# Designing a nanobody against an IS200-like transposase domain

The target is a transposase IS200-like domain-containing protein from Chloroflexota: MARRNISFLPNQYYHVYNRGANRADIFRNDKDYVFLLKQVKEHLEEYAITVIAYCLMSNHYHFLLRQNAEAKINDFMQKVFFIYSSSFNTIHNRSGTLFEGPFRAIWVDKTEYALHVCRYIHRNPLEAKMVIRPEQWHYSNYQEFIGMRNGTLVDRDFVNQHFASPKAYEDFVMNYVPPEKTQKVLRHYLFLD

The starting nanobody, numbered sequentially along its chain, is: EVQLVESGGGLVQAGGSLRLSCAASGFLFSDMAIDWYRQAPGKQRVVVASILSDGEQLYSNSVKGRFTISRDNAKNTVYLQMNSLKPEDTAVYYCAAFRRRNYGKAKTYWGQGTQVTVSS

This is the structural model for those sequences.
């Protein structure tokens, strides 16, 4: 909508986020997660969007997206989440707003920070104590980053360019501790400021 | 195909013990990670313990020190020994098998679940 301060530029990375109204669940069962991912997958080419990383949590979501053409992220998000919200309301016999408001977006202006955003996104299920290893959460693309799943909601060139091996990414997610100064900078890119 | 059957659930007093079994059959069982999940009423399913194909054991903080996961590959069975049980351990417990090498497709295989009820 017209309230965003951010201009979506070609070949740039954006961390996008939303959560359920009153922090309510936006996914109630496995079929809800799968339906959203199907809608994302079906609309990427039309809107020239690349998914770098994603994680769907029960009451919120994170994506790191690259826009391959100017000004398409808003249209993509509106299309996908309109379809999803309409279906959710029909299937679950509810009415009213599913999400708290418009999705939030932050420009990730350096590739270095985009790597940390991937790590943050993939660690979400650990921090929420849903799993004890990131691959145990099936509604992220962590498994594609470490070579366990052959899904298409990933940019394999991005992964191969920035991580020497699946093991290197696994170590980065599980064992890396950013310096305190880096953690402070990263808060702006992670919606934690 | 991989089949997983849980057993050993039941009603137990707080402070008591139960041993859950997950009997598995399938191709390449020895290279799979086996997880125990639990789901309390109205809650999302969460992982409580894992055993990797190399025998590494992992536990959530809520059960560490009280639960022990073990594997007997000769019997295609994974066990969850649950000691010092608390009412908050009440849930349906599921075993799940997960193959790290998948040549194009990750798949998690689930059992049907076994109920554990811990009375106060």
């Amino acid at each position: 909508m017209a309230r965003r301060n951010i201009s979506f530029l070609p070949n740039q990375y954006y961390h996008v986020y939303n959560r359920g109204a009153n922090r309510a669940d936006i996914f109630r069962n496995d079929k809800d997660y799968v339906f959203l991912l199907k809608q994302v997958k079906e609309h990427l080419e039309e809107y020239a969007i690349t998914v770098i990383a994603y994680c769907l949590m029960s009451n919120h979501y994170h994506f790191l997206l690259r826009q391959n053409a100017e000004a398409k992220i808003n249209d993509f998000m509106q299309k996908v989440f309109f379809i999803y919200s309409s279906s959710f309301n029909t299937i679950h016999n509810r009415s009213g707003t599913l999400f708290e408001g418009p999705f939030r977006a932050i420009w990730v202006d350096k590739t270095e920070y985009a790597l940390h955003v991937c790590r943050y996104i993939h660690r979400n299920p650990l921090e929420a104590k849903m799993v004890i290893r990131p691959e145990q959460w099936h509604y992220s693309n962590y498994q594609e980053f470490i070579g366990m799943r052959n899904g298409t909601l990933v940019d394999r060139d991005f992964v191969n360019q920035h991580f020497a091996s699946p093991k290197a990414y696994e170590d980065f997610v599980m064992n890396y501790v950013p310096p305190e100064k880096t953690q402070k900078v990263l808060r702006h890119y992670l919606f934690l400021d | 195909e991989v089949q997983l059957v849980e057993s050993g659930g039941g009603l137990v007093q707080a402070g008591g013990s139960l041993r859950l079994s997950c009997a598995a059959s399938g191709f390449l069982f020895s290279d799979m990670a086996i997880d125990w999940y639990r789901q309390a009423p109205g809650k999302q399913r969460v992982v409580v313990a894992s055993i990797l194909s190399d025998g590494e054991q992992l536990y959530s903080n809520s059960v560490k020190g009280r639960f022990t996961i073990s594997r007997d590959n000769a019997k295609n069975t994974v066990y969850l020994q649950m000691n010092s049980l608390k009412p908050e351990d009440t849930a349906v417990y599921y075993c799940a098998a997960f193959r790290r090498r998948n040549y194009g497709k990750a798949k998690t295989y689930w059992g049907q679940g076994t109920q554990v009820t811990v009375s106060s």

All structures and binding effects described here are predictions, and none has been measured.

## CDR3 near the target's Glu135 and Met148

The binder's Phe98, in CDR3, rests against the target's Glu135 and Met148. Does Phe98→Asp strengthen or weaken the complex?

Prediction: It does neither to any clear degree. Asp98 trades those contacts for a hydrogen bond to the target's His138, and the binder's Arg100 loses its salt bridge to the target's Glu170. The gain and losses may roughly cancel. The starting design remains the reference, the best design so far, on which each variant is built.

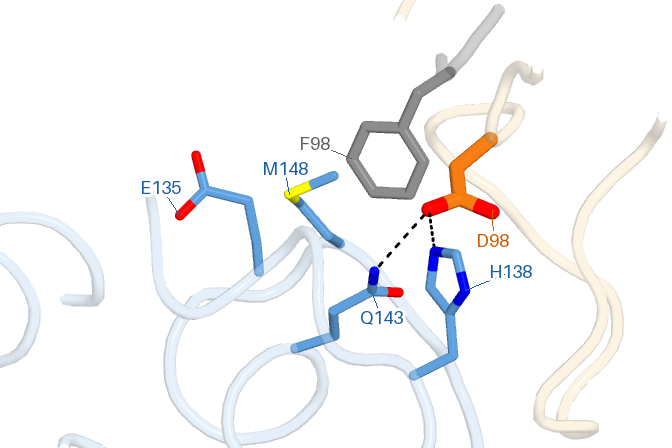
Phe98→Asp is shown with the old side chain in gray, the new one in orange, and the target's Glu135, His138, Gln143 and Met148 in blue. The close-ups each come from a single predicted structure, whose polar contacts are dashed; a bond that most other predictions lack is treated as absent in the text.

## CDR2 and Arg100 along the target's Ile132 to Gln136

Ser50, in CDR2, hydrogen-bonds to the target's Gln136. How does Ser50→Pro affect the binder's recognition of the target?

Prediction: Recognition suffers greatly, and no reliable bound structure emerges. Proline has no hydroxyl to offer Gln136, and its ring may also distort the binder's strand.

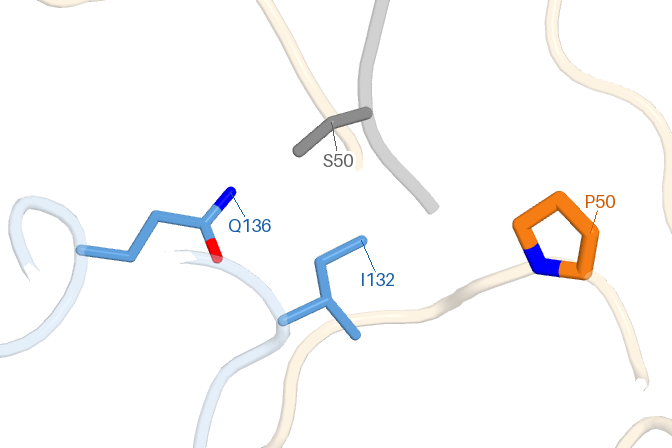
Ser50→Pro is overlaid on the reference pose beside the target's Ile132 and Gln136.

While Ser50 bonds to the target's Gln136, Tyr59, also in CDR2, only grazes the target's Ile132. What does Ser50→Trp + Tyr59→Trp do to binding?

Prediction: It weakens binding sharply, and the binder cannot be placed with confidence. Tryptophan may be too large for the space serine occupies. Both variants lacking Ser50 fare badly, although the mutation at 59 could contribute here.

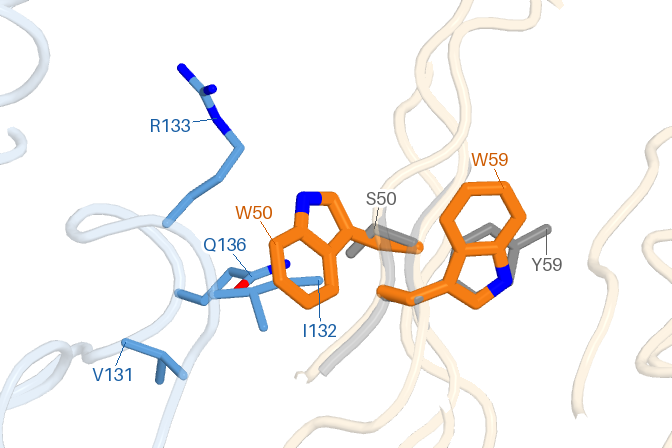
Ser50→Trp + Tyr59→Trp is overlaid on the reference pose with the target's Val131, Ile132, Arg133 and Gln136.

Arg100, in CDR3, forms salt bridges with the target's Glu135 and Glu170 and leans on Met148, though it lies near the target's positive Arg133. The binder's Tyr59 has only its light contact with Ile132. Does Tyr59→Lys + Arg100→Met bind less or more avidly than the reference?

Prediction: Far less avidly, with no dependable pose. Methionine keeps a long side chain but cannot pair with glutamate. The lost charge is a plausible cause, but the two mutations are not separated.

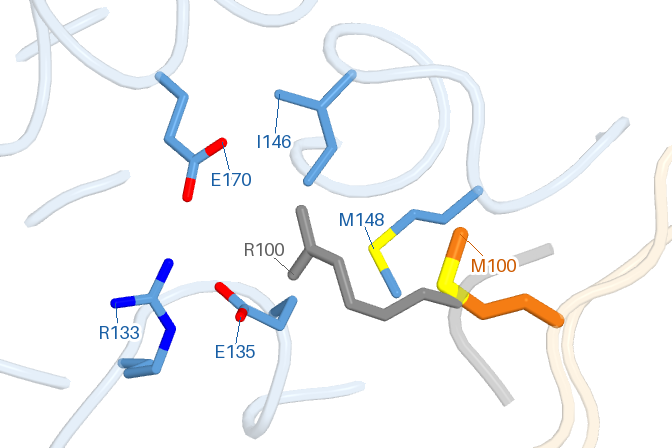
Arg100→Met is overlaid on the reference pose among the target's Arg133, Glu135, Met148 and Glu170.

## CDR1

The binder's Ala33, in CDR1, makes no lasting contact with the target. What is the binding consequence of Ala33→Asp?

Prediction: Enhanced binding, and this variant becomes the reference. Asp33 makes no lasting contact either, and the binder's Phe98 stops touching the target's Glu135. The contacts do not explain the gain.

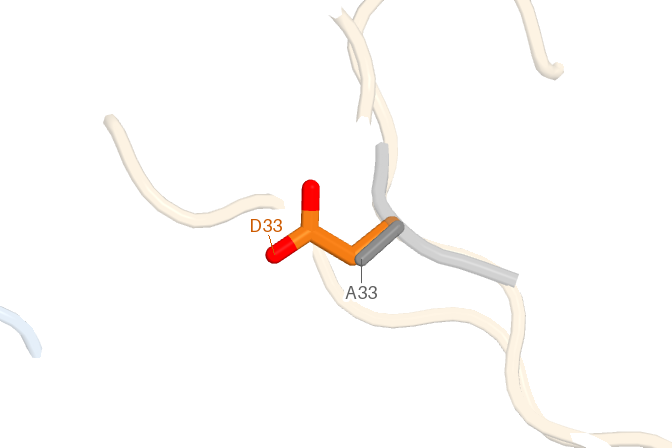
Ala33→Asp is shown with no target residue near enough to be drawn.

## The surface around the target's Glu135, His138 and Met148

The binder's Arg100 now pairs with the target's Glu135 and lies against Met148, while Lys105, also in CDR3, has no steady partner. Does Arg100→Phe + Lys105→Leu tend to improve or spoil binding?

Prediction: It spoils binding badly, leaving no trustworthy pose. Phenylalanine cannot replace the salt bridge, which points to position 100 again, though this variant cannot reveal what Leu105 does alone.

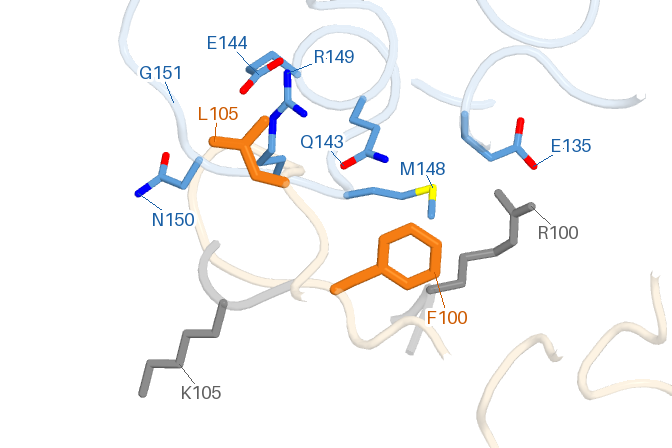
Arg100→Phe + Lys105→Leu is overlaid on the reference pose near the target's Glu135, Met148, Arg149 and Asn150.

Thr108, in CDR3, touches and hydrogen-bonds to the target's His138, while Arg100 holds the target's Glu135 and Met148. Does Arg100→Phe + Thr108→Glu strengthen or weaken the complex?

Prediction: It weakens it greatly. Glu108 still hydrogen-bonds to His138, though the packing there is lost, and Phe100 still meets Met148. The missing salt bridge to Glu135 seems the likeliest cause.

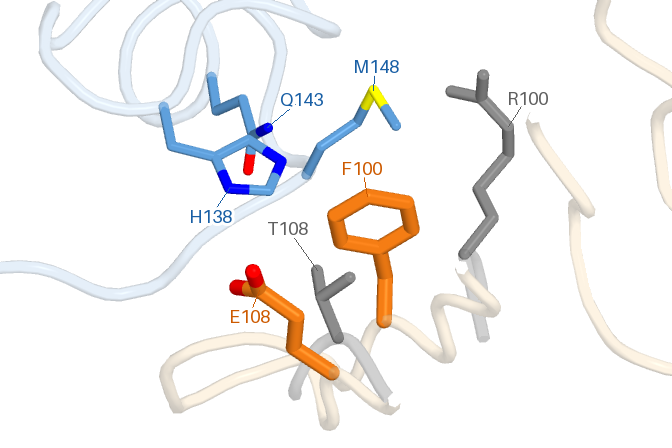
Arg100→Phe + Thr108→Glu is shown by the target's His138, Gln143 and Met148, with the reference binder overlaid on the new pose.

The binder's Tyr59 brushes the target's Ile132, and its Phe98 rests on the target's Met148. How does Tyr59→His + Phe98→Ile affect recognition?

Prediction: Recognition improves, and both mutations join the reference. His59 and Ile98 keep the same partners, and the binder's Ala106 gains packing against Met148. The smaller isoleucine may let CDR3 settle around that methionine, but either mutation could be responsible.

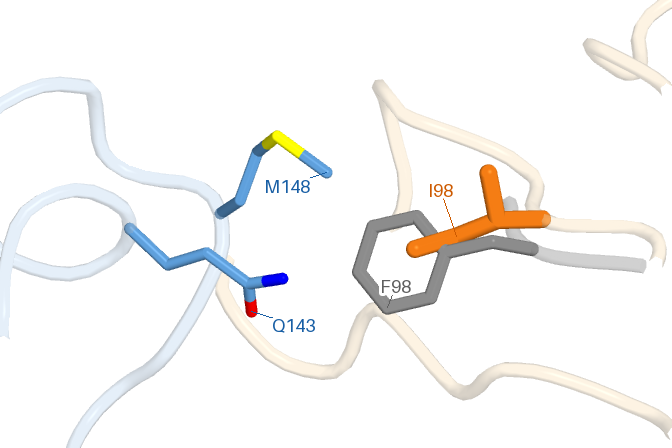
Phe98→Ile is shown beside the target's Gln143 and Met148.

## CDR3 and the target's loop from Gly147 to Asn150

The binder's Gly104 and Ala106 make backbone-to-backbone hydrogen bonds with the target's Asn150 and Met148, respectively, and Ala106 also nestles against Met148. Does Gly104→Arg + Ala106→Gly bind less or more avidly than the reference?

Prediction: Less avidly. Both backbone bonds disappear, leaving only glancing contacts with the same partners. Removing alanine's methyl group may loosen the loop, and arginine may not suit the shape that glycine allows.

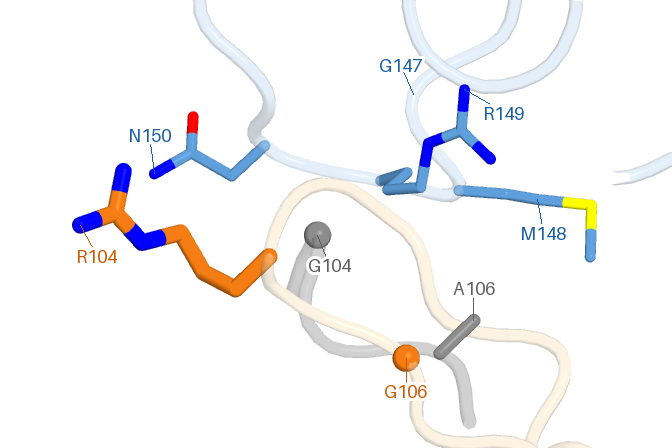
Gly104→Arg + Ala106→Gly is shown with the target's Gly147, Met148, Arg149 and Asn150.

Next to Gly104 and its backbone bond with the target's Asn150, the binder's Lys105 only skims Met148. What does Gly104→Gln + Lys105→Leu do to binding?

Prediction: It strengthens binding, and both mutations are carried forward. Gln104 gives up the Asn150 bond, but Leu105 forms a backbone bond with the target's Gly147 and packs against Arg149 and Asn150. The binder's Tyr103 gains contacts with the target's Pro166 and Lys167 and a hydrogen bond to Glu170.

In exchange, the binder loses Arg100's salt bridge to Glu170, Ala106's packing against Met148 and Thr108's hydrogen bond to His138. CDR3 appears to shift into an arrangement whose new contacts outweigh these losses.

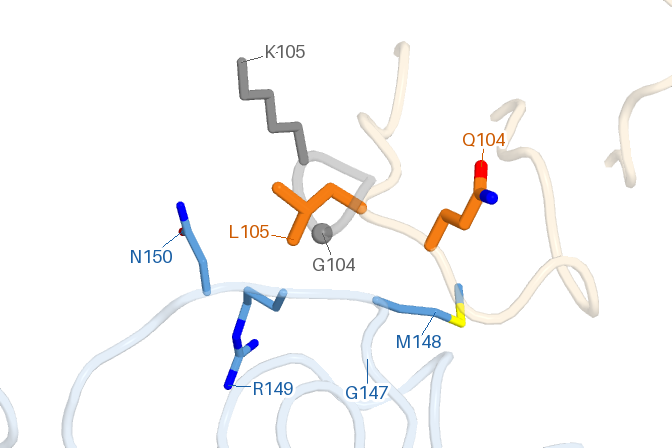
Gly104→Gln + Lys105→Leu is shown along the target's Gly147, Met148, Arg149 and Asn150.

In this reference, Arg100 lies against the target's Glu135 and Met148 and forms a salt bridge with Glu135, still close to Arg133. What is the binding consequence of Arg100→Phe alone?

Prediction: Greatly reduced binding. Phe100 finds no steady partner, and the binder's Tyr103 loses its packing against Glu170, although Thr108 regains its bond to His138. This variant isolates position 100, and suggests that arginine's pairing and packing are worth more than any repulsion from Arg133.

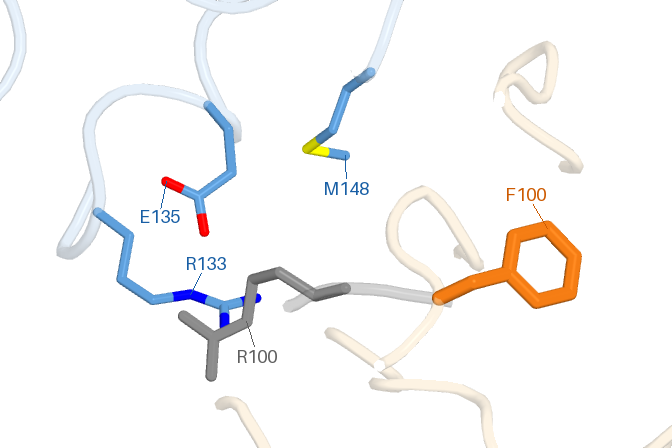
Arg100→Phe is shown with the target's Arg133, Glu135 and Met148.

The binder's Leu105 bonds to the target's Gly147 backbone and rests on Arg149 and Asn150, while its Thr108 hardly reaches the target's His138. Does Leu105→Ile + Thr108→Glu tend to improve or spoil binding?

Prediction: It improves binding, and the variant becomes the reference. Ile105 keeps leucine's contacts, and Glu108 hydrogen-bonds to His138. In the binder's framework, Gln44 leaves the target's Phe27 and Ser58 and meets Trp137. Glutamate's longer reach may help, though its effect cannot be separated from isoleucine's. Its presence here also suggests that Phe100 drives the loss in Arg100→Phe + Thr108→Glu.

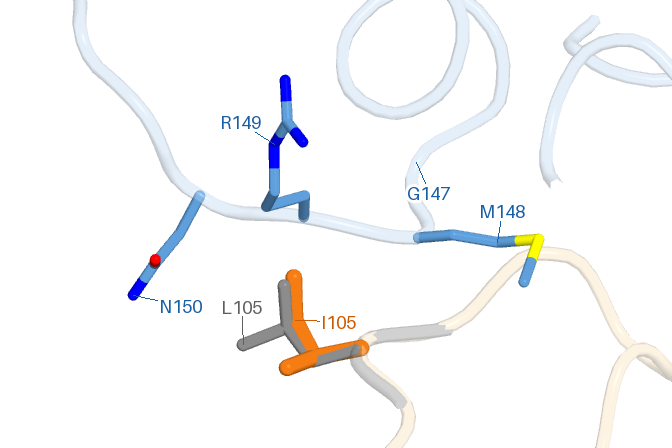
Leu105→Ile is shown against the target's Gly147, Met148, Arg149 and Asn150.

The binder's Asp33 has no steady target contact, and its Gln104 only brushes the target's Gly147 and Met148. Does Asp33→Ala + Gln104→Gly, which restores two starting residues, strengthen or weaken the complex?

Prediction: It weakens it greatly. Direct contacts at both positions look unchanged, and the binder's Ala106 regains packing against Met148. However, Tyr103 loses its contact with the target's Lys167 and its bond to Glu170, and Arg100 loses packing against Glu135. A flexible glycine may unsettle neighbouring Tyr103, and removing Asp33, earlier favorable alone, may add to the cost.

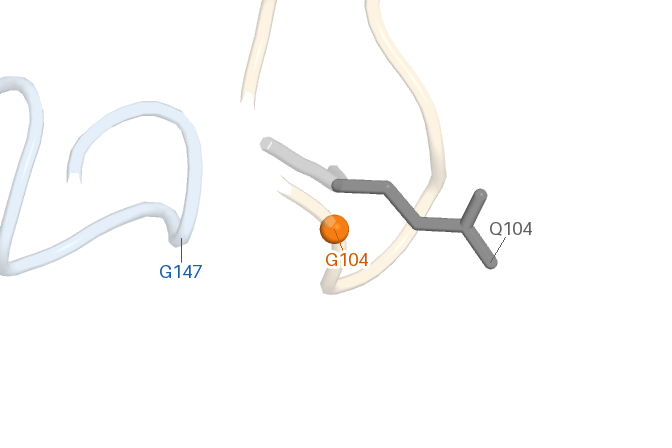
Gln104→Gly is shown beside the target's Gly147.

## CDR3 at the target's Pro166 to Glu170

The binder's Tyr103 lies against the target's Ile146, Pro166, Lys167 and Glu170 and hydrogen-bonds to Glu170. In CDR2, Leu58 rests on the target's Ile132 and Arg133. How does Leu58→Val + Tyr103→Thr affect recognition?

Prediction: Recognition suffers severely. Val58 reaches only Ile132, Thr103 has no lasting contact, and the binder's Ile105 loses its backbone bond to Gly147. Both new side chains are probably too short, and more contacts vanish at 103, but their shares of the loss are unknown.

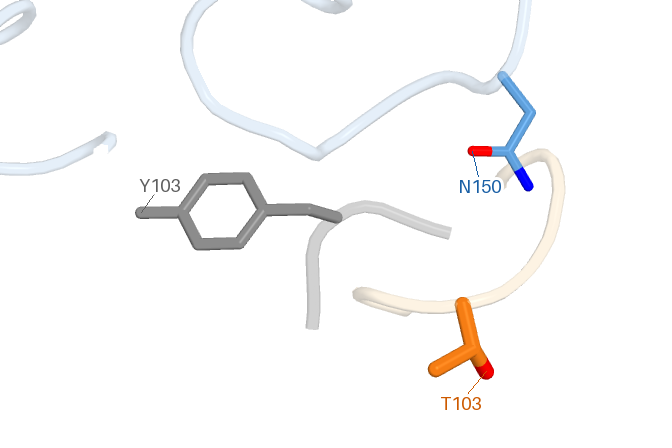
Tyr103→Thr is shown near the target's Asn150, with the reference binder overlaid on the new pose.

The binder's Arg100 pairs with the target's Glu135 and its Tyr103 bonds to the target's Glu170, each also packing against nearby residues. Does Arg100→Tyr + Tyr103→Ser bind less or more avidly than the reference?

Prediction: Far less avidly, and no convincing bound arrangement is found. Tyrosine lacks arginine's charge and serine lacks tyrosine's ring, so the variant probably removes two anchors at once.

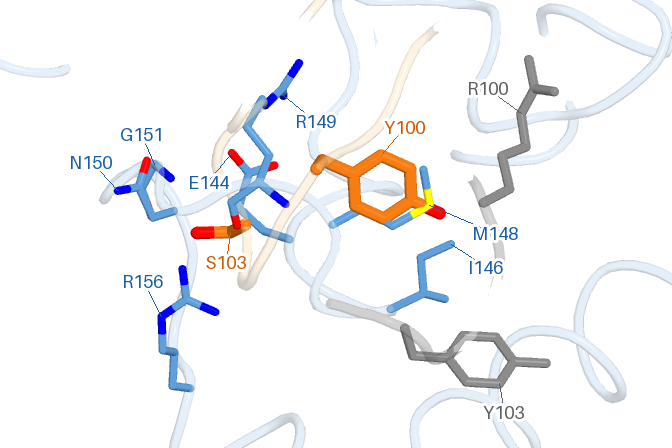
Arg100→Tyr + Tyr103→Ser is overlaid on the reference pose near target residues including Ile146, Met148, Arg149 and Asn150.

## The whole interface

The best design carries Ala33→Asp + Tyr59→His + Phe98→Ile + Gly104→Gln + Lys105→Ile + Thr108→Glu. It is predicted to bind far better than the start, and its interface is modelled with confidence.

Its sequence is: EVQLVESGGGLVQAGGSLRLSCAASGFLFSDMDIDWYRQAPGKQRVVVASILSDGEQLHSNSVKGRFTISRDNAKNTVYLQMNSLKPEDTAVYYCAAIRRRNYQIAKEYWGQGTQVTVSS

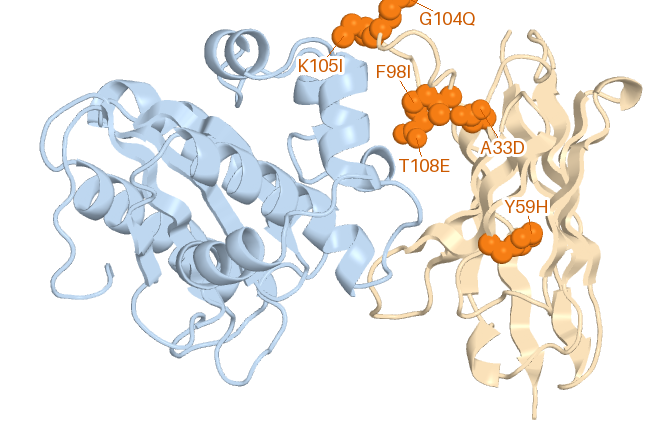
The final complex shows the target in pale blue and the binder in pale orange, with side chains that differ from the start as orange spheres.

The predictions favor a CDR3 with positive Arg100 for the target's Glu135, and aromatic Tyr103 to cover Ile146, Pro166 and Lys167 while bonding to Glu170. They also favor aliphatic side chains at binder positions 98 and 105 against the target's Met148 to Asn150, backbone bonds from 105 and 106, and a hydrogen-bonding glutamate at 108 for His138. Apart from Arg100, these preferences rest on combined mutations. The binder's Asp33, and possibly Gln104, help despite little direct contact.

Elsewhere, the favored design keeps polar Asp35, Tyr37 and Ser50 bonded to the target's Gln136, and hydrophobic Val46, Val47 and Leu58 along the target's Met130 to Arg133. Its Gln44 and Arg45 meet the target's Tyr33 and Asp30, respectively, although no variant tests the framework positions.

The predictions argue against uncharged replacements for the binder's Arg100 and against proline at 50. With less certainty, they also discourage a bulky residue at 50, shorter side chains at 58 and 103, and glycine at 104 or 106.